Engineer: What surface does this nanobody cover on its target, a bacterial GyrI-like small molecule binding domain-containing protein?

Target: MANNIYGVINKTIPQLRCAKARDIGSRYHNQAIIYLLEKWLPNSGEKLGDFPPIFHYVNVGTSVKPEQMITDVYLPLLDH

Starting nanobody: EVQLVESGGGLVQAGGSLRLSCVASGITISTHFIAWYRQPPGNERDWVATIIVSYKYYADSVKGRFTVSRDNAKNTLYLQMNSLEPEDTATYYCWDETRGIWGQGTLVTVSS

Predicted complex (target, then binder):
């Protein structure tokens, strides 16, 4: 068996209904999630779900320049 | 260099309270997404609580008992733990989602 130095495990993530936004630029600026929480959500007719936001770092690696970073942010919503 | 240093762990009897601190250096905590995790002995790290901007999220097992908060002037994240149960025994870590960095952890032992 290969050495499991990172503690890899199987997990199931629940099916979530989310608002999604794409952030282009350094993920340290966090613009899309702030927009979703502070601007979009209050005007959307939606309510915040209990599951925390999910960040999908689309292009990772040591050679990715900050202005080229793509982060997809998923804001879980309360089910109807 | 970015560092997260947890403190405030210790031995406490069931029903008791503790407040954990996570002091950050090398980052401004108010602009980062930071969370508390815990690792019970012999088990995986489990998510406990997250603060994003002014929004607070909690695992079901700690809702109503734990409160996450932030003091921007001290660059510190807090976890107030009330009504502690033996099942809360774990090493508690803070996690900076933005940088992908863990603290070193602080041990909480809850005795019956």
């Amino acid at each position: 068996m290969a050495n499991n130095i990172y503690g890899v495990i199987n997990k199931t993530i629940p099916q979530l209904r989310c608002a999604k936004a794409r952030d282009i630029g350094s993920r340290y600026h966090n613009q899309a999630i702030i927009y979703l929480l502070e601007k979009w959500l209050p005007n959307s007719g939606e309510k915040l779900g209990d599951f925390p936001p999910i960040f999908h770092y689309v292009n990772v690696g040591t050679s990715v320049k900050p202005e080229q970073m793509i982060t997809d942010v998923y804001l879980p919503l309360l089910d109807h | 260099e970015v560092q997260l240093v947890e403190s405030g762990g210790g031995l406490v009897q069931a029903g008791g309270s503790l407040r954990l601190s996570c002091v950050a250096s090398g980052i401004t905590i108010s602009t980062h997404f930071i969370a508390w995790y815990r690792q019970p002995p012999g088990n995986e790290r489990d998510w406990v609580a997250t603060i994003i901007v002014s929004y607070k999220y909690y695992a079901d097992s700690v809702k109503g008992r734990f409160t996450v908060s932030r003091d921007n002037a001290k660059n510190t994240l807090y976890l107030q733990m009330n009504s502690l149960e033996p099942e809360d025994t774990a090493t508690y870590y803070c996690w900076d989602e933005t940088r992908g960095i863990w603290g070193q952890g602080t041990l909480v032992t809850v005795s019956s």

Analyst: It covers a helix bearing I33, I34 and L37, a strand bearing F55 and Y57, and loops around Y28 and from L48 to P53. Numbering is sequential along each chain, without an antibody scheme. All structures and changes in binding here are predictions, not measurements.

Engineer: Does Y57H, in the binder's CDR2, hurt binding?

Analyst: No, it is predicted to help. Tyrosine lies against the target loop from D50 to P53, whereas histidine rests on target L48 and hydrogen-bonds to the G49 backbone. Binder D60 gains a backbone hydrogen bond to target D50, while binder K63 loses its salt bridge there. A small polar ring probably suits the loop's exposed backbone. This design becomes the parent sequence, against which new mutations are compared.

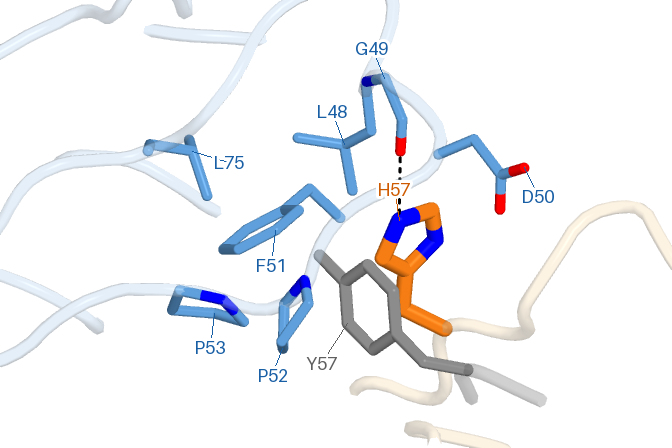
Y57H beside target L48 to P53, with the old side chain gray, the new one orange and target residues blue. These views use one predicted model apiece and draw its polar contacts as dashes; the text follows the consensus of the predictions, so the two can differ.

Engineer: Can you tell me whether F33I, in CDR1, improves or worsens binding?

Analyst: It improves predicted binding. Isoleucine keeps phenylalanine's contacts with target N30 and F55 but gives up target I33. Nearby, binder T31 makes a backbone hydrogen bond to target N30, and binder H32 meets target Y28. A smaller hydrophobic group may let CDR1 settle better. F33I joins the parent sequence.

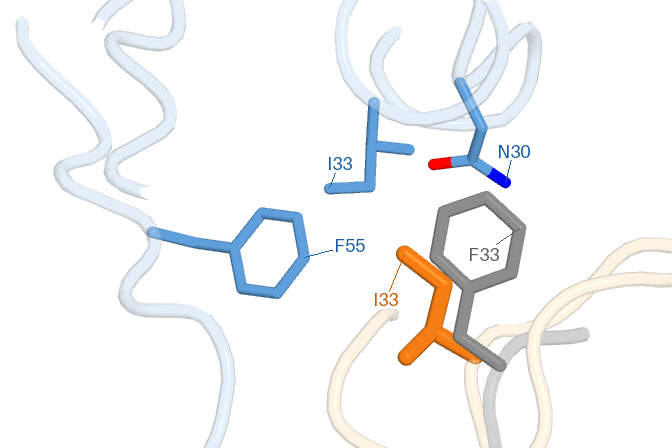
F33I with target N30, I33 and F55.

Engineer: Does V53S, in CDR2, do anything to binding at all?

Analyst: Not really, it is modelled as neutral. Serine touches target I34 just as valine does, so that contact seems not to need a hydrophobic side chain. The parent sequence keeps valine.

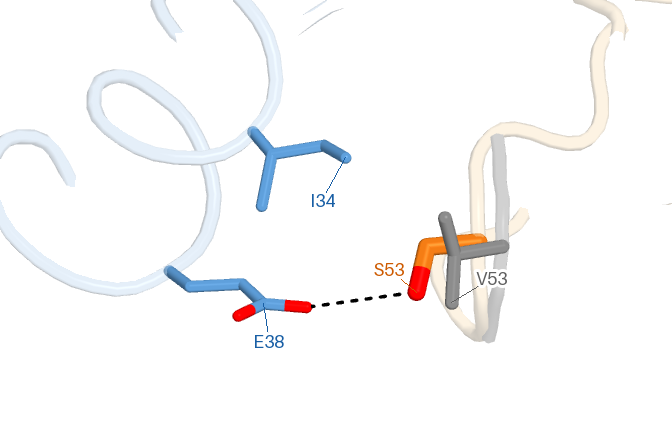
V53S with target I34 and E38.

Engineer: Is binding gained or reduced with Y55F and H57F together in CDR2?

Analyst: Greatly reduced, by prediction. Binder residue 55 still leans on target L37 without its hydroxyl. At binder position 57, phenylalanine touches target L48 and P53 but cannot make histidine's hydrogen bonds to the G49 and F51 backbone. That is a plausible cause, though this design alone cannot separate the mutations. Neither is kept.

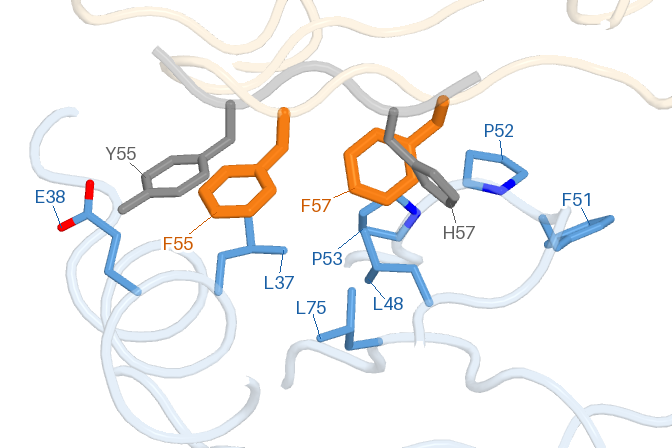
Y55F and H57F with target residues including L37, L48, F51 and P53.

Engineer: Does H57F alone hurt binding?

Analyst: Yes, the predicted loss is again large, so it does not require Y55F. The same hydrogen bonds disappear, as does binder D60's bond to target D50, and the return of binder K63's salt bridge does not compensate. With histidine ahead of both tyrosine and phenylalanine, bonding to the loop backbone appears more valuable than extra aromatic surface. Histidine stays.

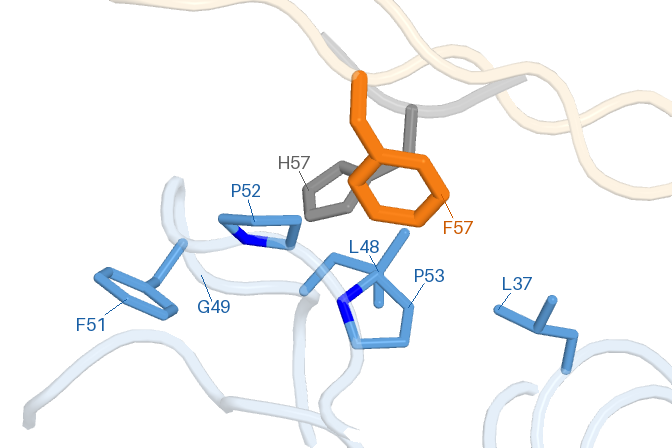
H57F with target L37, L48, G49 and F51 to P53.

Engineer: Can you tell me whether E97Y, in CDR3, improves or worsens binding?

Analyst: It worsens computed binding. Glutamate lies against target F55 and hydrogen-bonds to target Y57 through both side chain and backbone. Tyrosine retains only the F55 contact, and binder T31 loses its bond to target N30. The bulky ring seems a poor replacement for a well-placed acceptor, so glutamate remains.

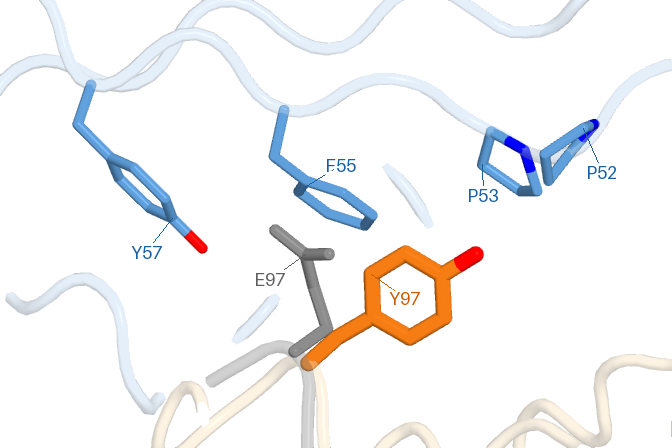
E97Y with target P52, P53, F55 and Y57.

Engineer: Do A59T in CDR2 and R99M in CDR3 do anything to binding?

Analyst: Not really, the pair is predicted to be neutral. Threonine hydrogen-bonds to target D50, which alanine only grazes, and methionine takes over arginine's contact with target Y28. Binder T98 gains a backbone bond to target R27, but packing against target K11, Y28 and I34 is lost elsewhere. Gains and losses may cancel, and the parent sequence stands.

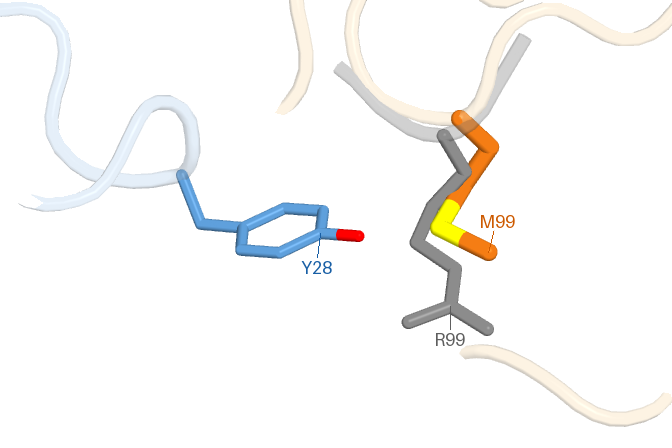
R99M with target Y28.

Engineer: Is binding gained or reduced with T50A, in CDR2?

Analyst: Reduced, in the prediction. Threonine only brushes target P52 and P53, and alanine has no stable contact. Binder T31 loses its bond to target N30, while framework E44 gains bonds to target T12. These contacts do not clearly explain the loss, though threonine might support neighboring binder residues. It stays.

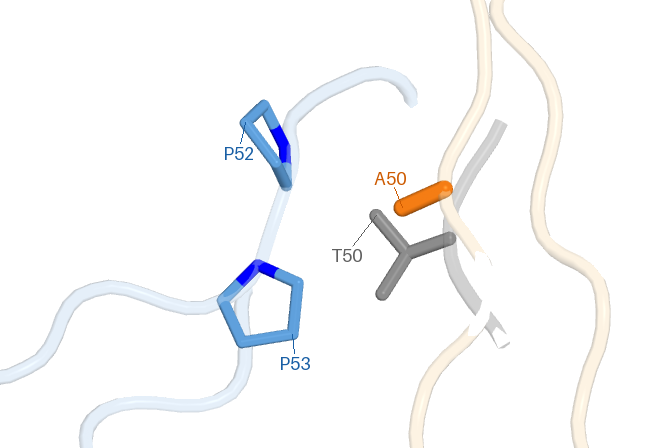
T50A with target P52 and P53.

Engineer: Do Y55H and E97D together hurt binding?

Analyst: Yes, predicted binding falls sharply. In the parent sequence, binder Y55 covers target L37, and binder E97 engages target F55 and Y57. The variant has no reliable placement on the target, so its contacts cannot be read. A smaller, more polar ring or a shorter acid could be responsible, and both are discarded.

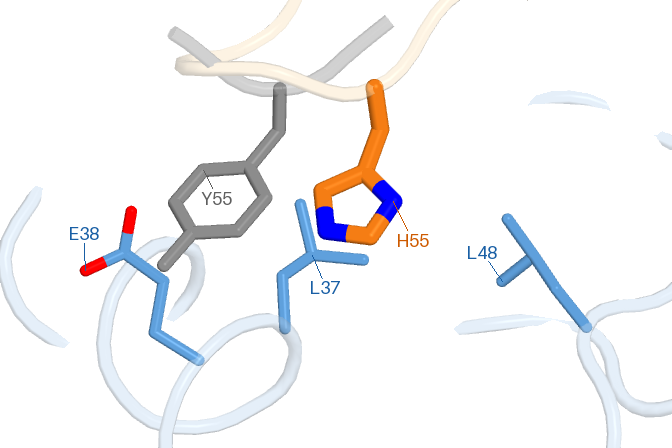
Y55H with target L37, E38 and L48.

Engineer: Can you tell me whether I33L, in CDR1, improves or worsens binding?

Analyst: Neither, it looks neutral in the model. Leucine keeps target F55 and trades N30 for P53, while binder I52 and T98 pick up target N30. Either of these similarly sized hydrophobic side chains seems to fit. Isoleucine is retained.

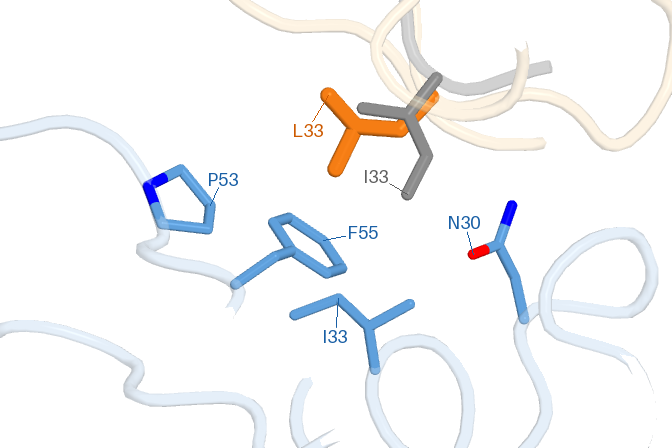
I33L with target N30, I33, P53 and F55.

Engineer: Do T98N and G100Q, both in CDR3, do anything to binding?

Analyst: Yes, they strengthen predicted binding. Asparagine preserves threonine's packing against target Y28 and adds hydrogen bonds to target N30 and the R27 backbone, a natural role for an amide that both donates and accepts. Glutamine just reaches target Y57, where glycine has no lasting contact. The contacts point toward asparagine, but its effect is not isolated. Both mutations enter the parent sequence.

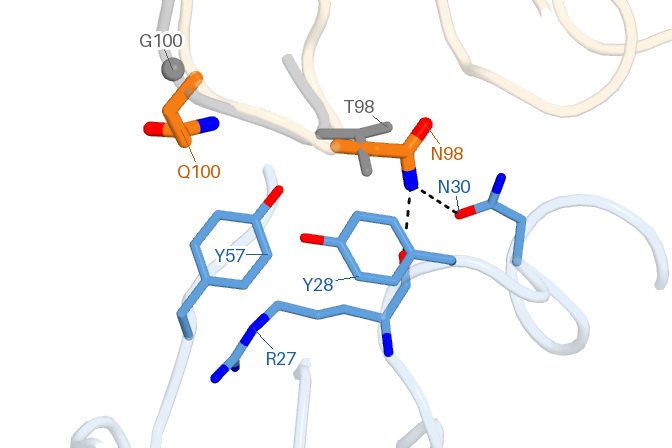
T98N and G100Q with target R27, Y28, N30 and Y57.

Engineer: Is binding gained or reduced with Y55D and R99K?

Analyst: Heavily reduced, as predicted, and the position of the binder becomes uncertain. Beforehand, binder Y55 lies across target L37 and L48, and binder R99 against target Y28. Putting a charge beside those leucines is a likelier problem than exchanging one basic residue for another, but that is an inference. Neither mutation is carried forward.

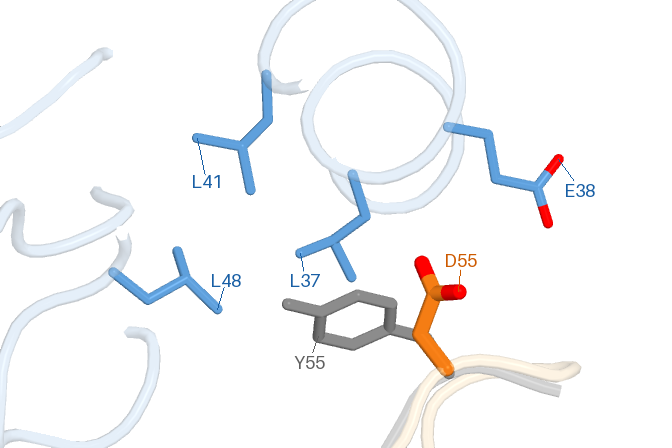
Y55D with target L37, E38, L41 and L48, the variant laid onto the earlier design's pose.

Engineer: Does I33N hurt binding?

Analyst: Yes, it is expected to. Asparagine hydrogen-bonds to target N30 but gives up isoleucine's packing against N30 and F55. Taken with phenylalanine and leucine, this suggests that the position needs a medium-sized hydrophobic group more than a polar partner. The parent sequence keeps isoleucine.

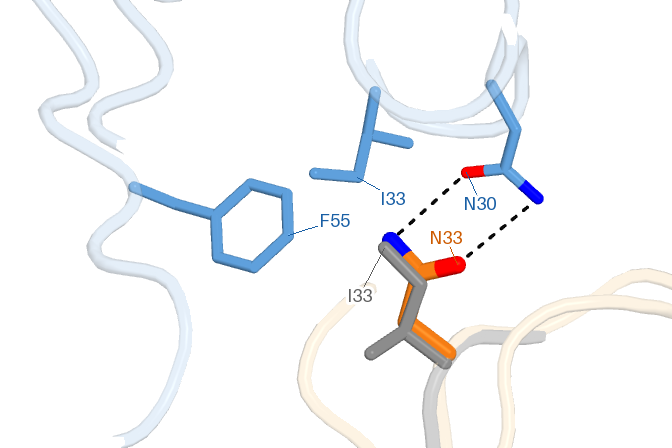
I33N with target N30, I33 and F55.

Engineer: Can you tell me whether S54W, in CDR2, improves or worsens binding?

Analyst: It worsens predicted binding considerably. Serine hardly reaches target E38, whereas tryptophan spreads over target L37, L41 and L48 and hydrogen-bonds to the L37 backbone. However, the binder shifts, pulling framework E44 off target I9 and framework W47 off target F51 and P52. The local gain apparently costs the wider fit, so serine stays.

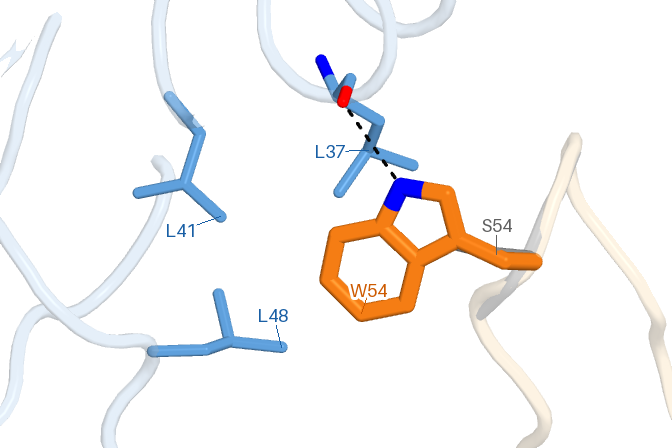
S54W with target L37, L41 and L48, the old binder laid onto the new pose.

Engineer: Does N98Y, in CDR3, do anything to binding at all?

Analyst: Yes, it weakens modelled binding. Tyrosine still contacts target Y28 and hydrogen-bonds to N30, but it loses asparagine's bond to the R27 backbone. Next door, binder E97 loses its backbone bond to target Y57. A compact amide probably fits this polar network better than a large ring. Asparagine is kept.

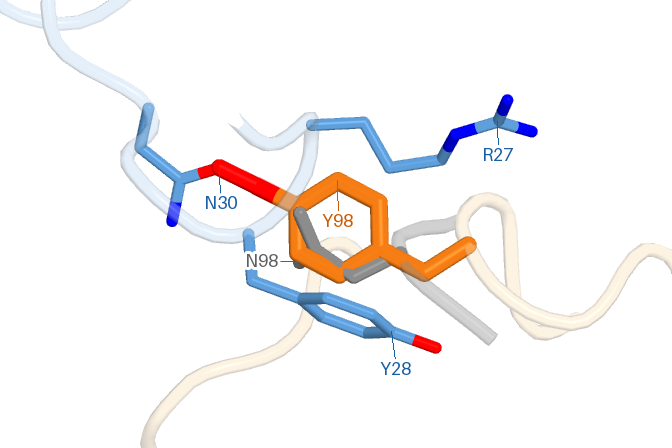
N98Y with target R27, Y28 and N30.

Engineer: Is binding gained or reduced with R99S?

Analyst: Neither, the prediction is about unchanged. Serine gives up most of arginine's contact with target Y28, while binder H32 moves against that ring. As with methionine earlier, the positive charge seems dispensable. The parent sequence is unaltered.

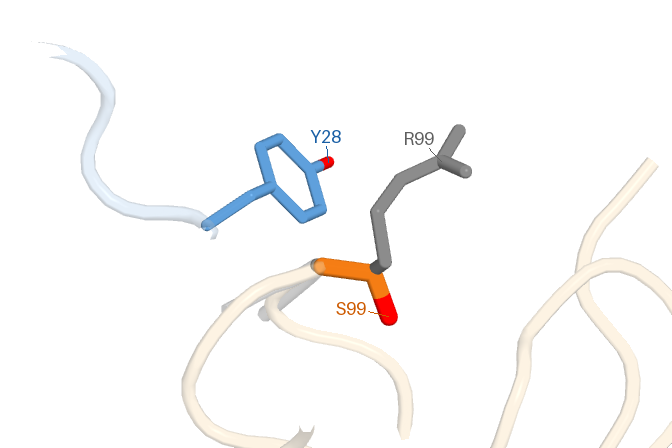
R99S with target Y28.

Engineer: Does Q100I hurt binding?

Analyst: No, computed binding is essentially the same. Isoleucine sits against target Y57 more fully than glutamine does, while binder V53 leaves target I34 and binder Y55 leaves target L48. The position seems to accept polar and hydrophobic side chains alike. Glutamine remains.

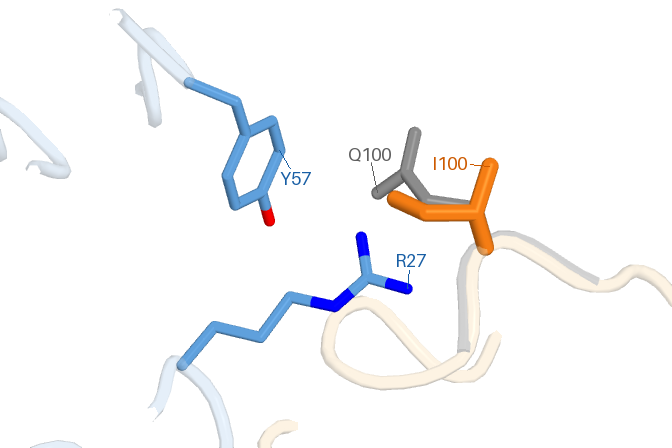
Q100I with target R27 and Y57.

Engineer: Can you tell me whether I33L improves or worsens binding now that the parent sequence carries N98 and Q100?

Analyst: Neither, it is again predicted to be neutral. Leucine holds on to target F55 and exchanges N30 for P53, and binder I52 moves from target I33 and L37 to N30. The repeat supports the two isomers being interchangeable here. Isoleucine stays.

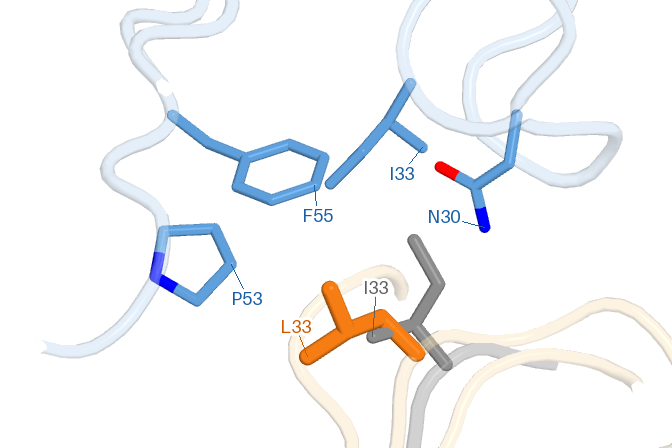
I33L with target N30, I33, P53 and F55.

Engineer: Which design comes out best overall?

Analyst: The one carrying F33I, Y57H, T98N and G100Q. It is predicted to bind far better than the starting nanobody, and its interface is modelled with confidence.

Its sequence: EVQLVESGGGLVQAGGSLRLSCVASGITISTHIIAWYRQPPGNERDWVATIIVSYKHYADSVKGRFTVSRDNAKNTLYLQMNSLEPEDTATYYCWDENRQIWGQGTLVTVSS

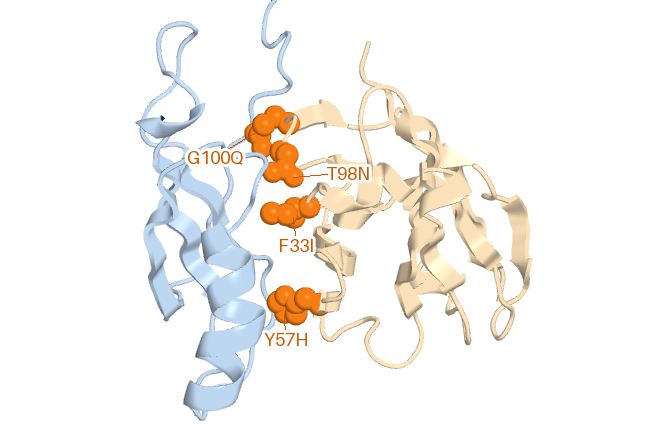
The whole final complex, with the target pale blue, the binder pale orange and side chains that differ from the start as orange spheres.

Engineer: What does this target want from a binder?

Analyst: The predictions favor polar groups matched to its backbone alongside well-sized hydrophobic contacts. On the binder, that means histidine at 57 for the target's G49 loop, isoleucine or leucine at 33 against target F55, glutamate at 97 for target Y57, and asparagine at 98 for target R27 and N30. Binder T50 is worth keeping, as is Y55 over the target's leucines, although Y55 is only ever changed alongside another residue. Framework W47 supplies packing against target F51 and P52. Binder positions 53, 99 and 100 look tolerant.

The predictions disfavor phenylalanine at binder position 57, asparagine at 33, and large rings at 54, 97 or 98, where local contact comes at the expense of hydrogen bonds or the overall fit.